Mutating a nanobody against a cobalamin-binding domain

A histidine sits at the centre of this binding site, on a strand of a cobalamin B12-binding domain-containing protein from Desulfobacula sp. The nanobody's CDR3 pairs with the backbone on either side of it, CDR2 reaches across to a neighbouring helix, and CDR1 rests on the end of another. All structures and binding effects described here are computed, not measured.

Target sequence: MSKESLIKQARQAVIDGDEEAAEAVAKMVIAEGINPVEIINEALTPAMTEVGDGFANEEISLPGVLIAADAMTKAIEILEPHISADEVPENMGTVVIGTIEGDIHDIGKRIVATMLRVYGFEVHDLGRDVPIDVFVEKVKELKPDIVGTSS

Starting nanobody: EVQLVESGGGVVQPGRSLRLSCAASGFTIRISAMHWVRQAPGKGLEWIGNIARSGFTLYNPSLKSLVTISRDDSTNTLYLQMNSLRAEDTAIYYCAREPGNIVTVGDPDELDYWGKGTLVTVSS

Numbering runs sequentially along each chain. Every mutation is in the nanobody, and each step is made on, and compared with, the best design so far.

Swap in N101Y and the nanobody ends up a far weaker predicted binder. In CDR3, N101 hydrogen-bonds to target N91 and the backbone of F121 and V123. With tyrosine there is no reliable docking, perhaps because the ring is too large for this spot.

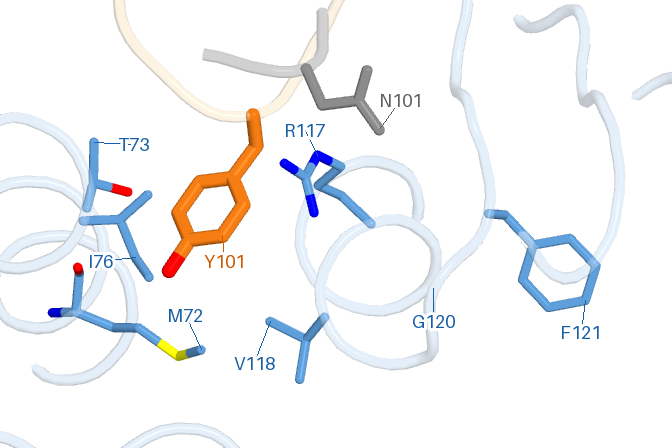
N101Y, with the old side chain gray, the new one orange, and target residues including T73, R117 and F121 blue. Here and below, any dashes link polar atoms that lie close in one sampled model; the text goes by what most predictions agree on, which may be fewer bonds.

In this model, Y59T with N101D appears to leave the nanobody far worse at binding. Its Y59 only grazes target K138, while aspartate at 101 replaces a hydrogen-bond donor with a negative charge. That makes N101D the likelier cause, but no dependable complex is available to confirm it.

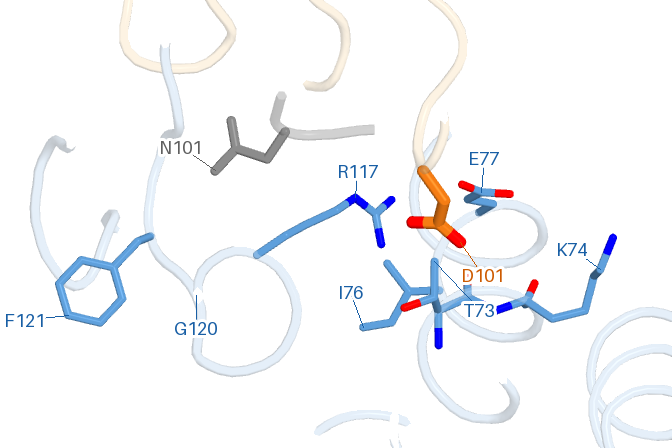
N101D laid onto the earlier pose, near target E77, R117 and F121.

For R53W with S54T, predicted binding worsens greatly. In CDR2, R53 forms a salt bridge with target E80, and S54 hydrogen-bonds to target E122. The variant has no well-defined placement, which could reflect the lost charge, the added bulk or both.

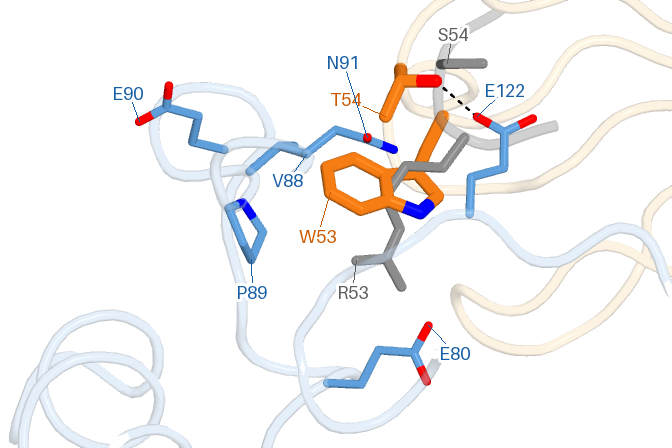
R53W and S54T beside target E80, V88 and E122.

Consider G26S with F56I, which improves predicted binding. Binder position 26 still just brushes target H82. At 56, the smaller isoleucine keeps hydrophobic contact with target L142 but leaves E141. Binder T28 and Y59 gain hydrogen bonds to target P81 and K138 respectively, while N101 loses its bond to target N91. Neither mutation can be credited alone, and both are carried forward.

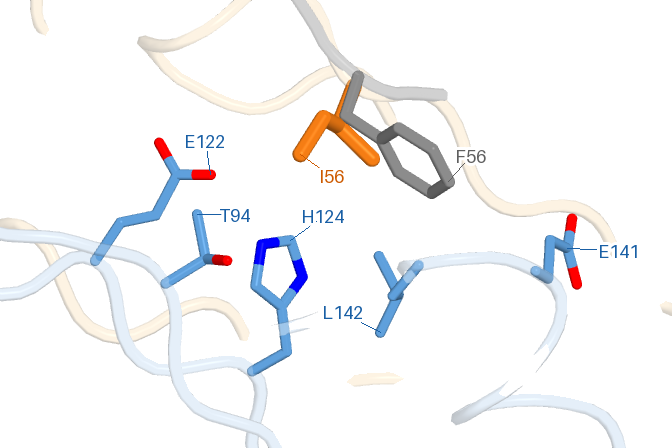
F56I among target H124, E141 and L142.

The pair R30E and I31V seems to hurt modelled binding severely. In CDR1, R30 donates a hydrogen bond to the backbone of target A85, and I31 lies against target E80, P81 and V88. Glutamate cannot donate that bond and valine has less reach, which may explain why no convincing complex forms.

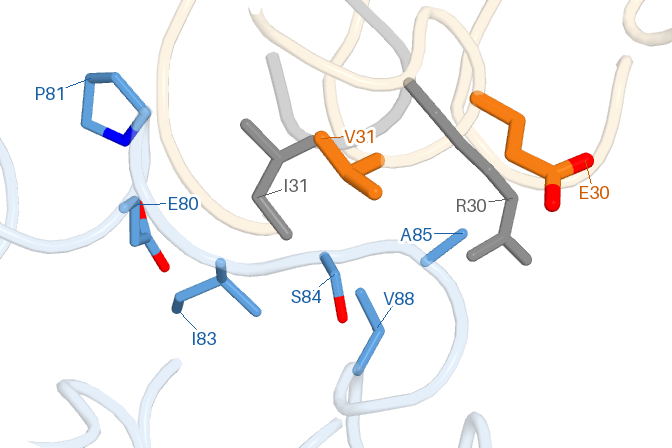
R30E and I31V near target E80, P81, A85 and V88.

The R53K and I56Y variant shows greatly reduced predicted binding, and its position on the target is uncertain. Lysine keeps the charge but may not reproduce arginine's bridge to target E80. Tyrosine puts a large ring where isoleucine meets target L142.

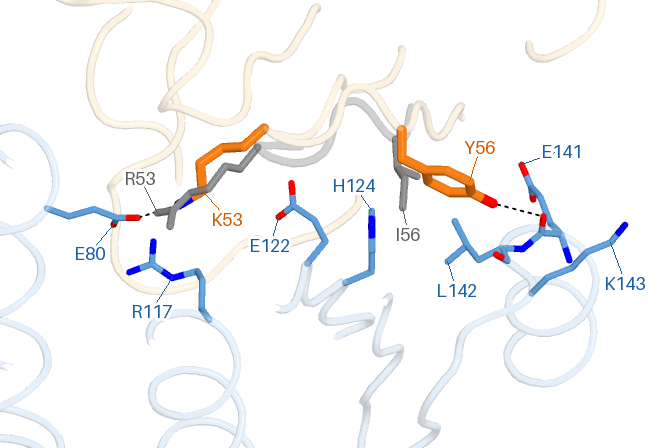
R53K and I56Y with target E80, E122, H124 and L142.

Swap in L58N and the nanobody ends up a stronger predicted binder. Leucine rests on target E141 and L142, whereas asparagine hydrogen-bonds to target H124 and K138. A small amide apparently suits these polar neighbours. Binder I56 now touches target H124 and binder I31 shifts from target P81 to I83, although the recently gained bonds from T28 and Y59 disappear. L58N is kept.

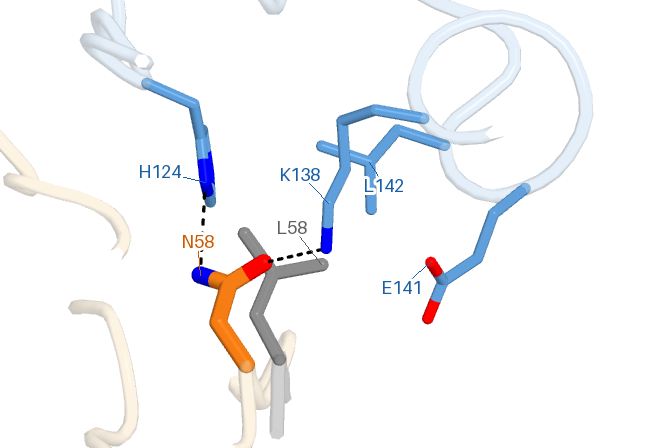
L58N among target H124, K138, E141 and L142.

In this model, I31L with N101G appears to leave the nanobody worse at binding. Leucine retains target I83 and V88 but loses E80. Glycine gives up the bond to target F121 and most contact with R117. Binder F27 also leaves target P81, so the cost may be spread across both loops.

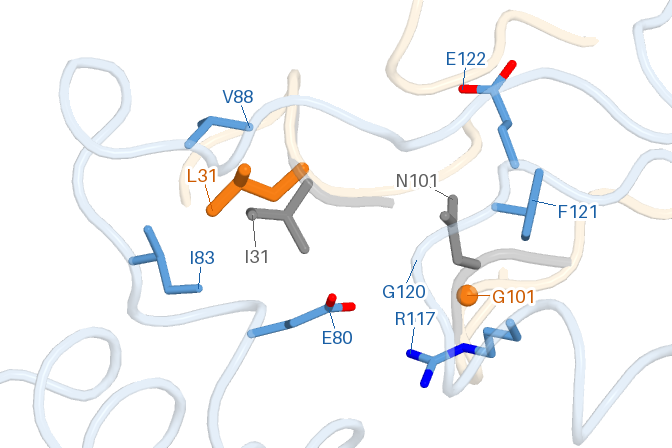
I31L and N101G with target E80, I83, V88, R117 and F121.

With R97M and D109Q, predicted binding holds about level. Position 97 hardly reaches target P81 in either form, and 109 has no lasting contact, which probably explains the tolerance. Some contacts shift elsewhere without net benefit, and the pair is not kept.

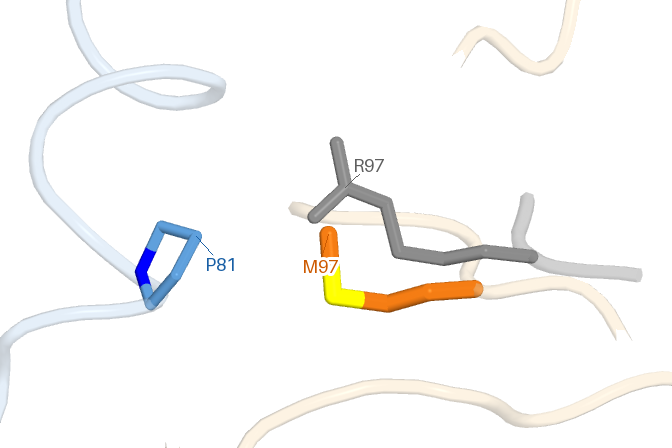
R97M beside target P81.

Consider N101Y again, now on the best design so far, where it worsens predicted binding. Asparagine lies against target R117 and bonds to the F121 backbone. Tyrosine keeps contact with R117 but reaches to target M72, T73 and I76. Binder R53 also comes close to the like-charged target R117, though these contacts do not clearly explain the loss.

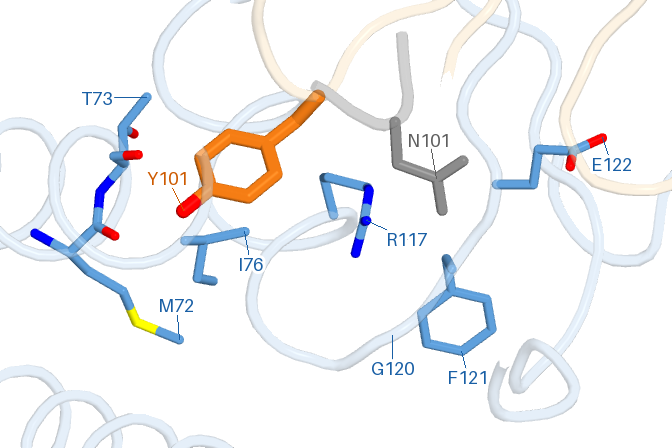
N101Y with target M72, T73, I76 and R117.

Together, V103L and T104P seem to hurt modelled binding badly, leaving no trustworthy complex. The backbone of binder V103 pairs with target V123 and D125, while T104 only skims target D125. Proline lacks a backbone NH and leucine favors strands less than valine does, so either could upset the pairing.

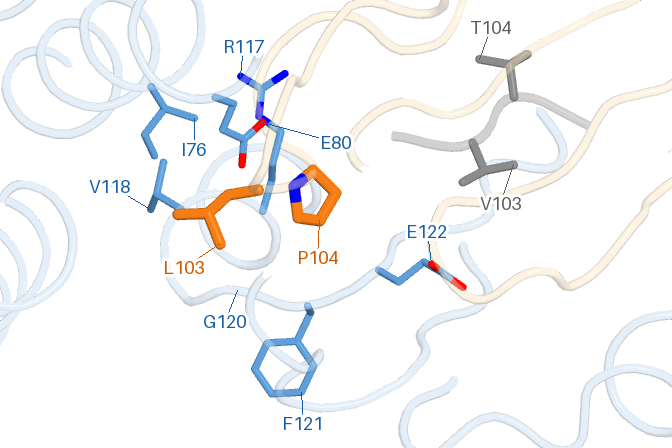
V103L and T104P laid onto the earlier pose, with target I76, E80, R117 and E122.

The R53G and V105R variant shows much weaker predicted binding. Glycine loses the salt bridge to target E80 and the contact with V88. Arginine at 105 still touches target L126 but no longer pairs with the D125 backbone. Binder N101 also loses its bond to target F121. Both loops loosen, so the blame cannot be divided.

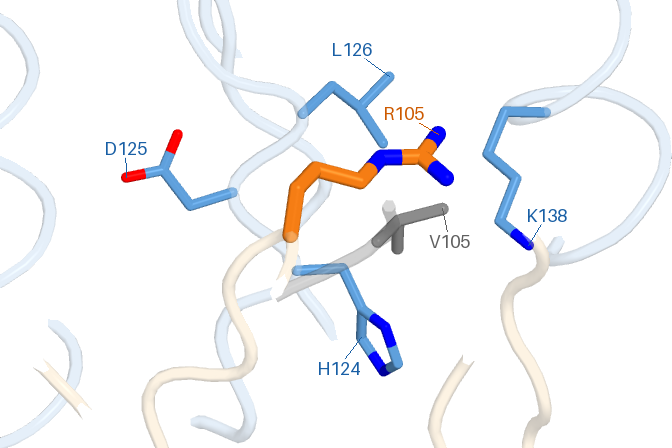
V105R near target H124, D125, L126 and K138.

Swap in T28S and V105T and the nanobody ends up a far weaker predicted binder. T28 hydrogen-bonds to the backbone of target P81 and I83, but serine merely grazes A85. Threonine at 105 nearly lets go of target D125 and L126. Losing a methyl group at one site and trading one for a hydroxyl at the other look conservative, yet both anchors slip.

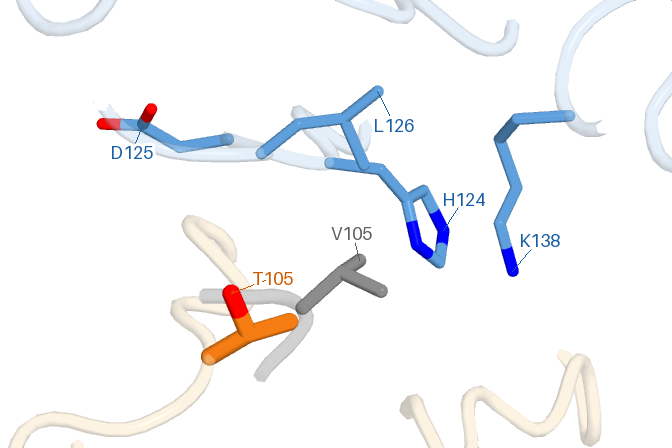
V105T near target H124, D125 and L126.

In this model, I56F with V103M appears to leave the nanobody far worse at binding, with no settled placement. Both replaced residues touch target H124. Phenylalanine at 56 is compatible with docking in the starting design, so suspicion falls more on methionine, which is long and flexible where valine is compact.

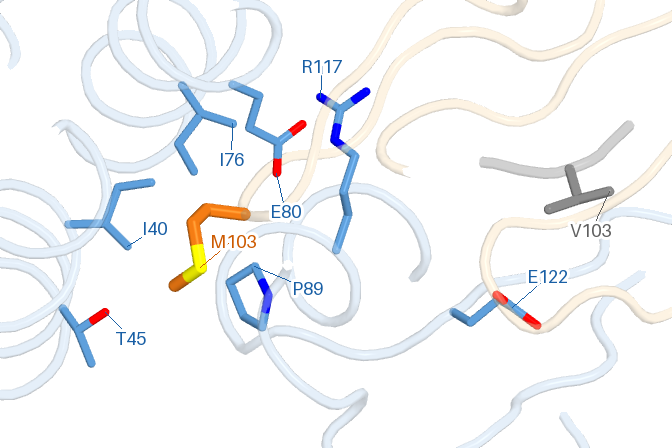
V103M laid onto the earlier pose, with target I76, E80, R117 and E122.

For F27D with S54A, predicted binding worsens sharply and docking becomes unreliable. Aspartate replaces the ring lying on target P81 with a charge, and alanine removes the hydroxyl that bonds to target E122. Either loss could be responsible.

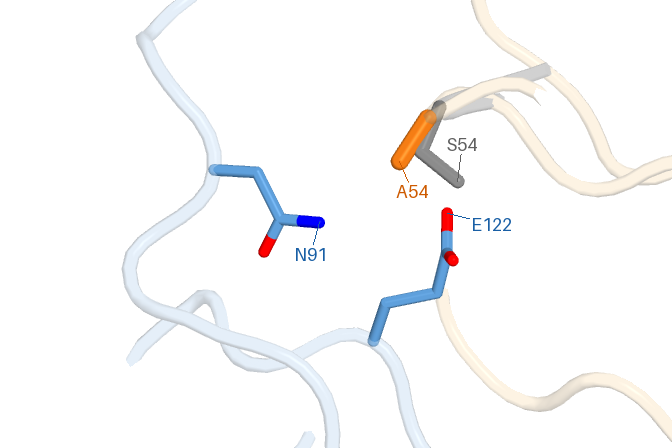
S54A beside target N91 and E122.

Consider T57K with T104S, which improves predicted binding. Before and after, these positions make only glancing contact with target E141 and D125 respectively. Lysine may suit the acidic neighbourhood, or the effect may be indirect, since binder I56 gains contact with target L142 and binder V105 with target H124. The gain comes despite R53 nearing target R117 and N101 losing its bond to target F121. Both mutations are kept.

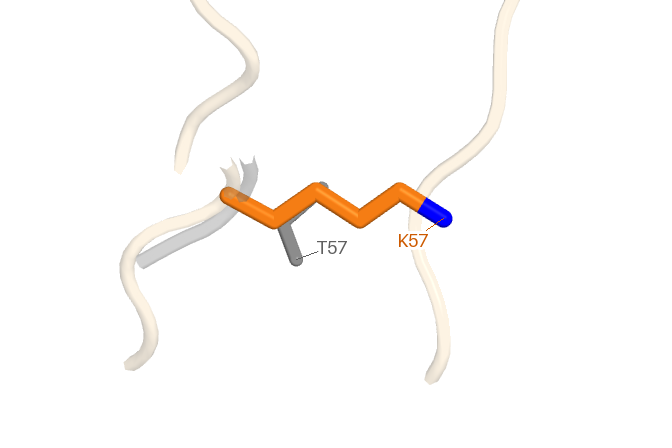
T57K, with no target residue close enough to be drawn.

The pair R30T and R53K seems to hurt modelled binding greatly, and no credible complex emerges. Both arginines lie against target V88, with R30 bonding to target A85 and R53 bridging to target E80. Shorter side chains may fail to span these distances.

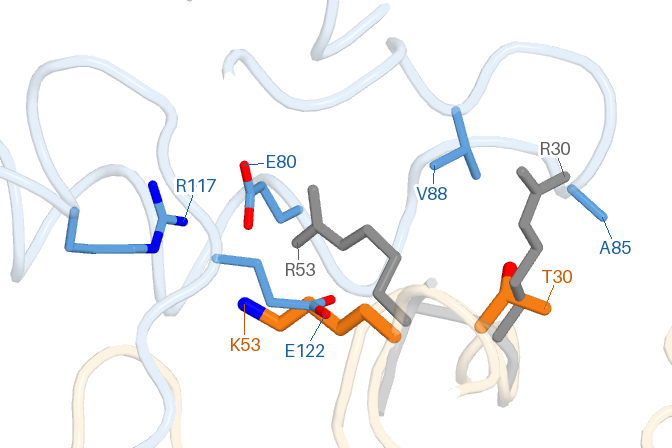
R30T and R53K laid onto the earlier pose, near target E80, A85 and V88.

The best design overall carries G26S, F56I, T57K, L58N and T104S. It is predicted to bind far better than the start, through a confidently modelled interface.

Final nanobody: EVQLVESGGGVVQPGRSLRLSCAASSFTIRISAMHWVRQAPGKGLEWIGNIARSGIKNYNPSLKSLVTISRDDSTNTLYLQMNSLRAEDTAIYYCAREPGNIVSVGDPDELDYWGKGTLVTVSS

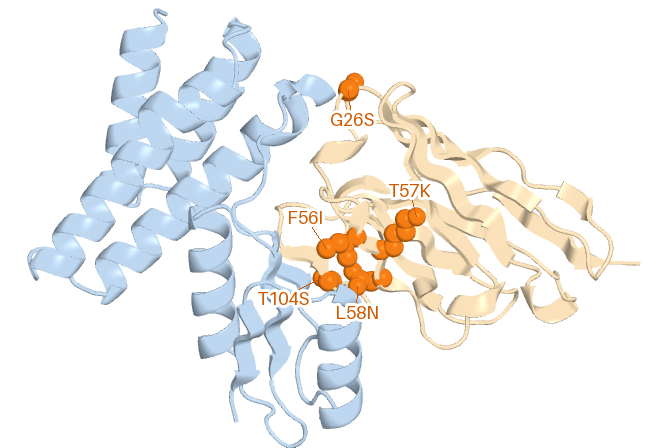
The final complex, with the target pale blue, the nanobody pale orange and side chains that differ from the start as orange spheres.

The predictions favor a CDR3 that pairs with the target backbone at V123 and D125, using valines at binder positions 103 and 105 to cover target H124, with I102 against target A113 and R117. Asparagine is preferred at 101, although its hydrogen bonds come and go. In CDR2, they favor arginine at 53 for target E80, serine at 54 for target E122, isoleucine at 56 for target H124 and L142, and asparagine at 58 for target H124 and K138. Only that asparagine is shown to help on its own. Framework K64 adds a salt bridge to target E141, while binder F27, T28, R30 and I31 hold the target from E80 to V88 through nonpolar packing and bonds to its backbone.

The predictions argue against tyrosine at 101 and, on the evidence of paired mutations, against replacing R53, trimming the CDR1 contacts, or putting proline or longer side chains into the pairing stretch of CDR3. Even close substitutes deserve caution at these anchors, and the most promising room for change lies at binder positions 56 to 58.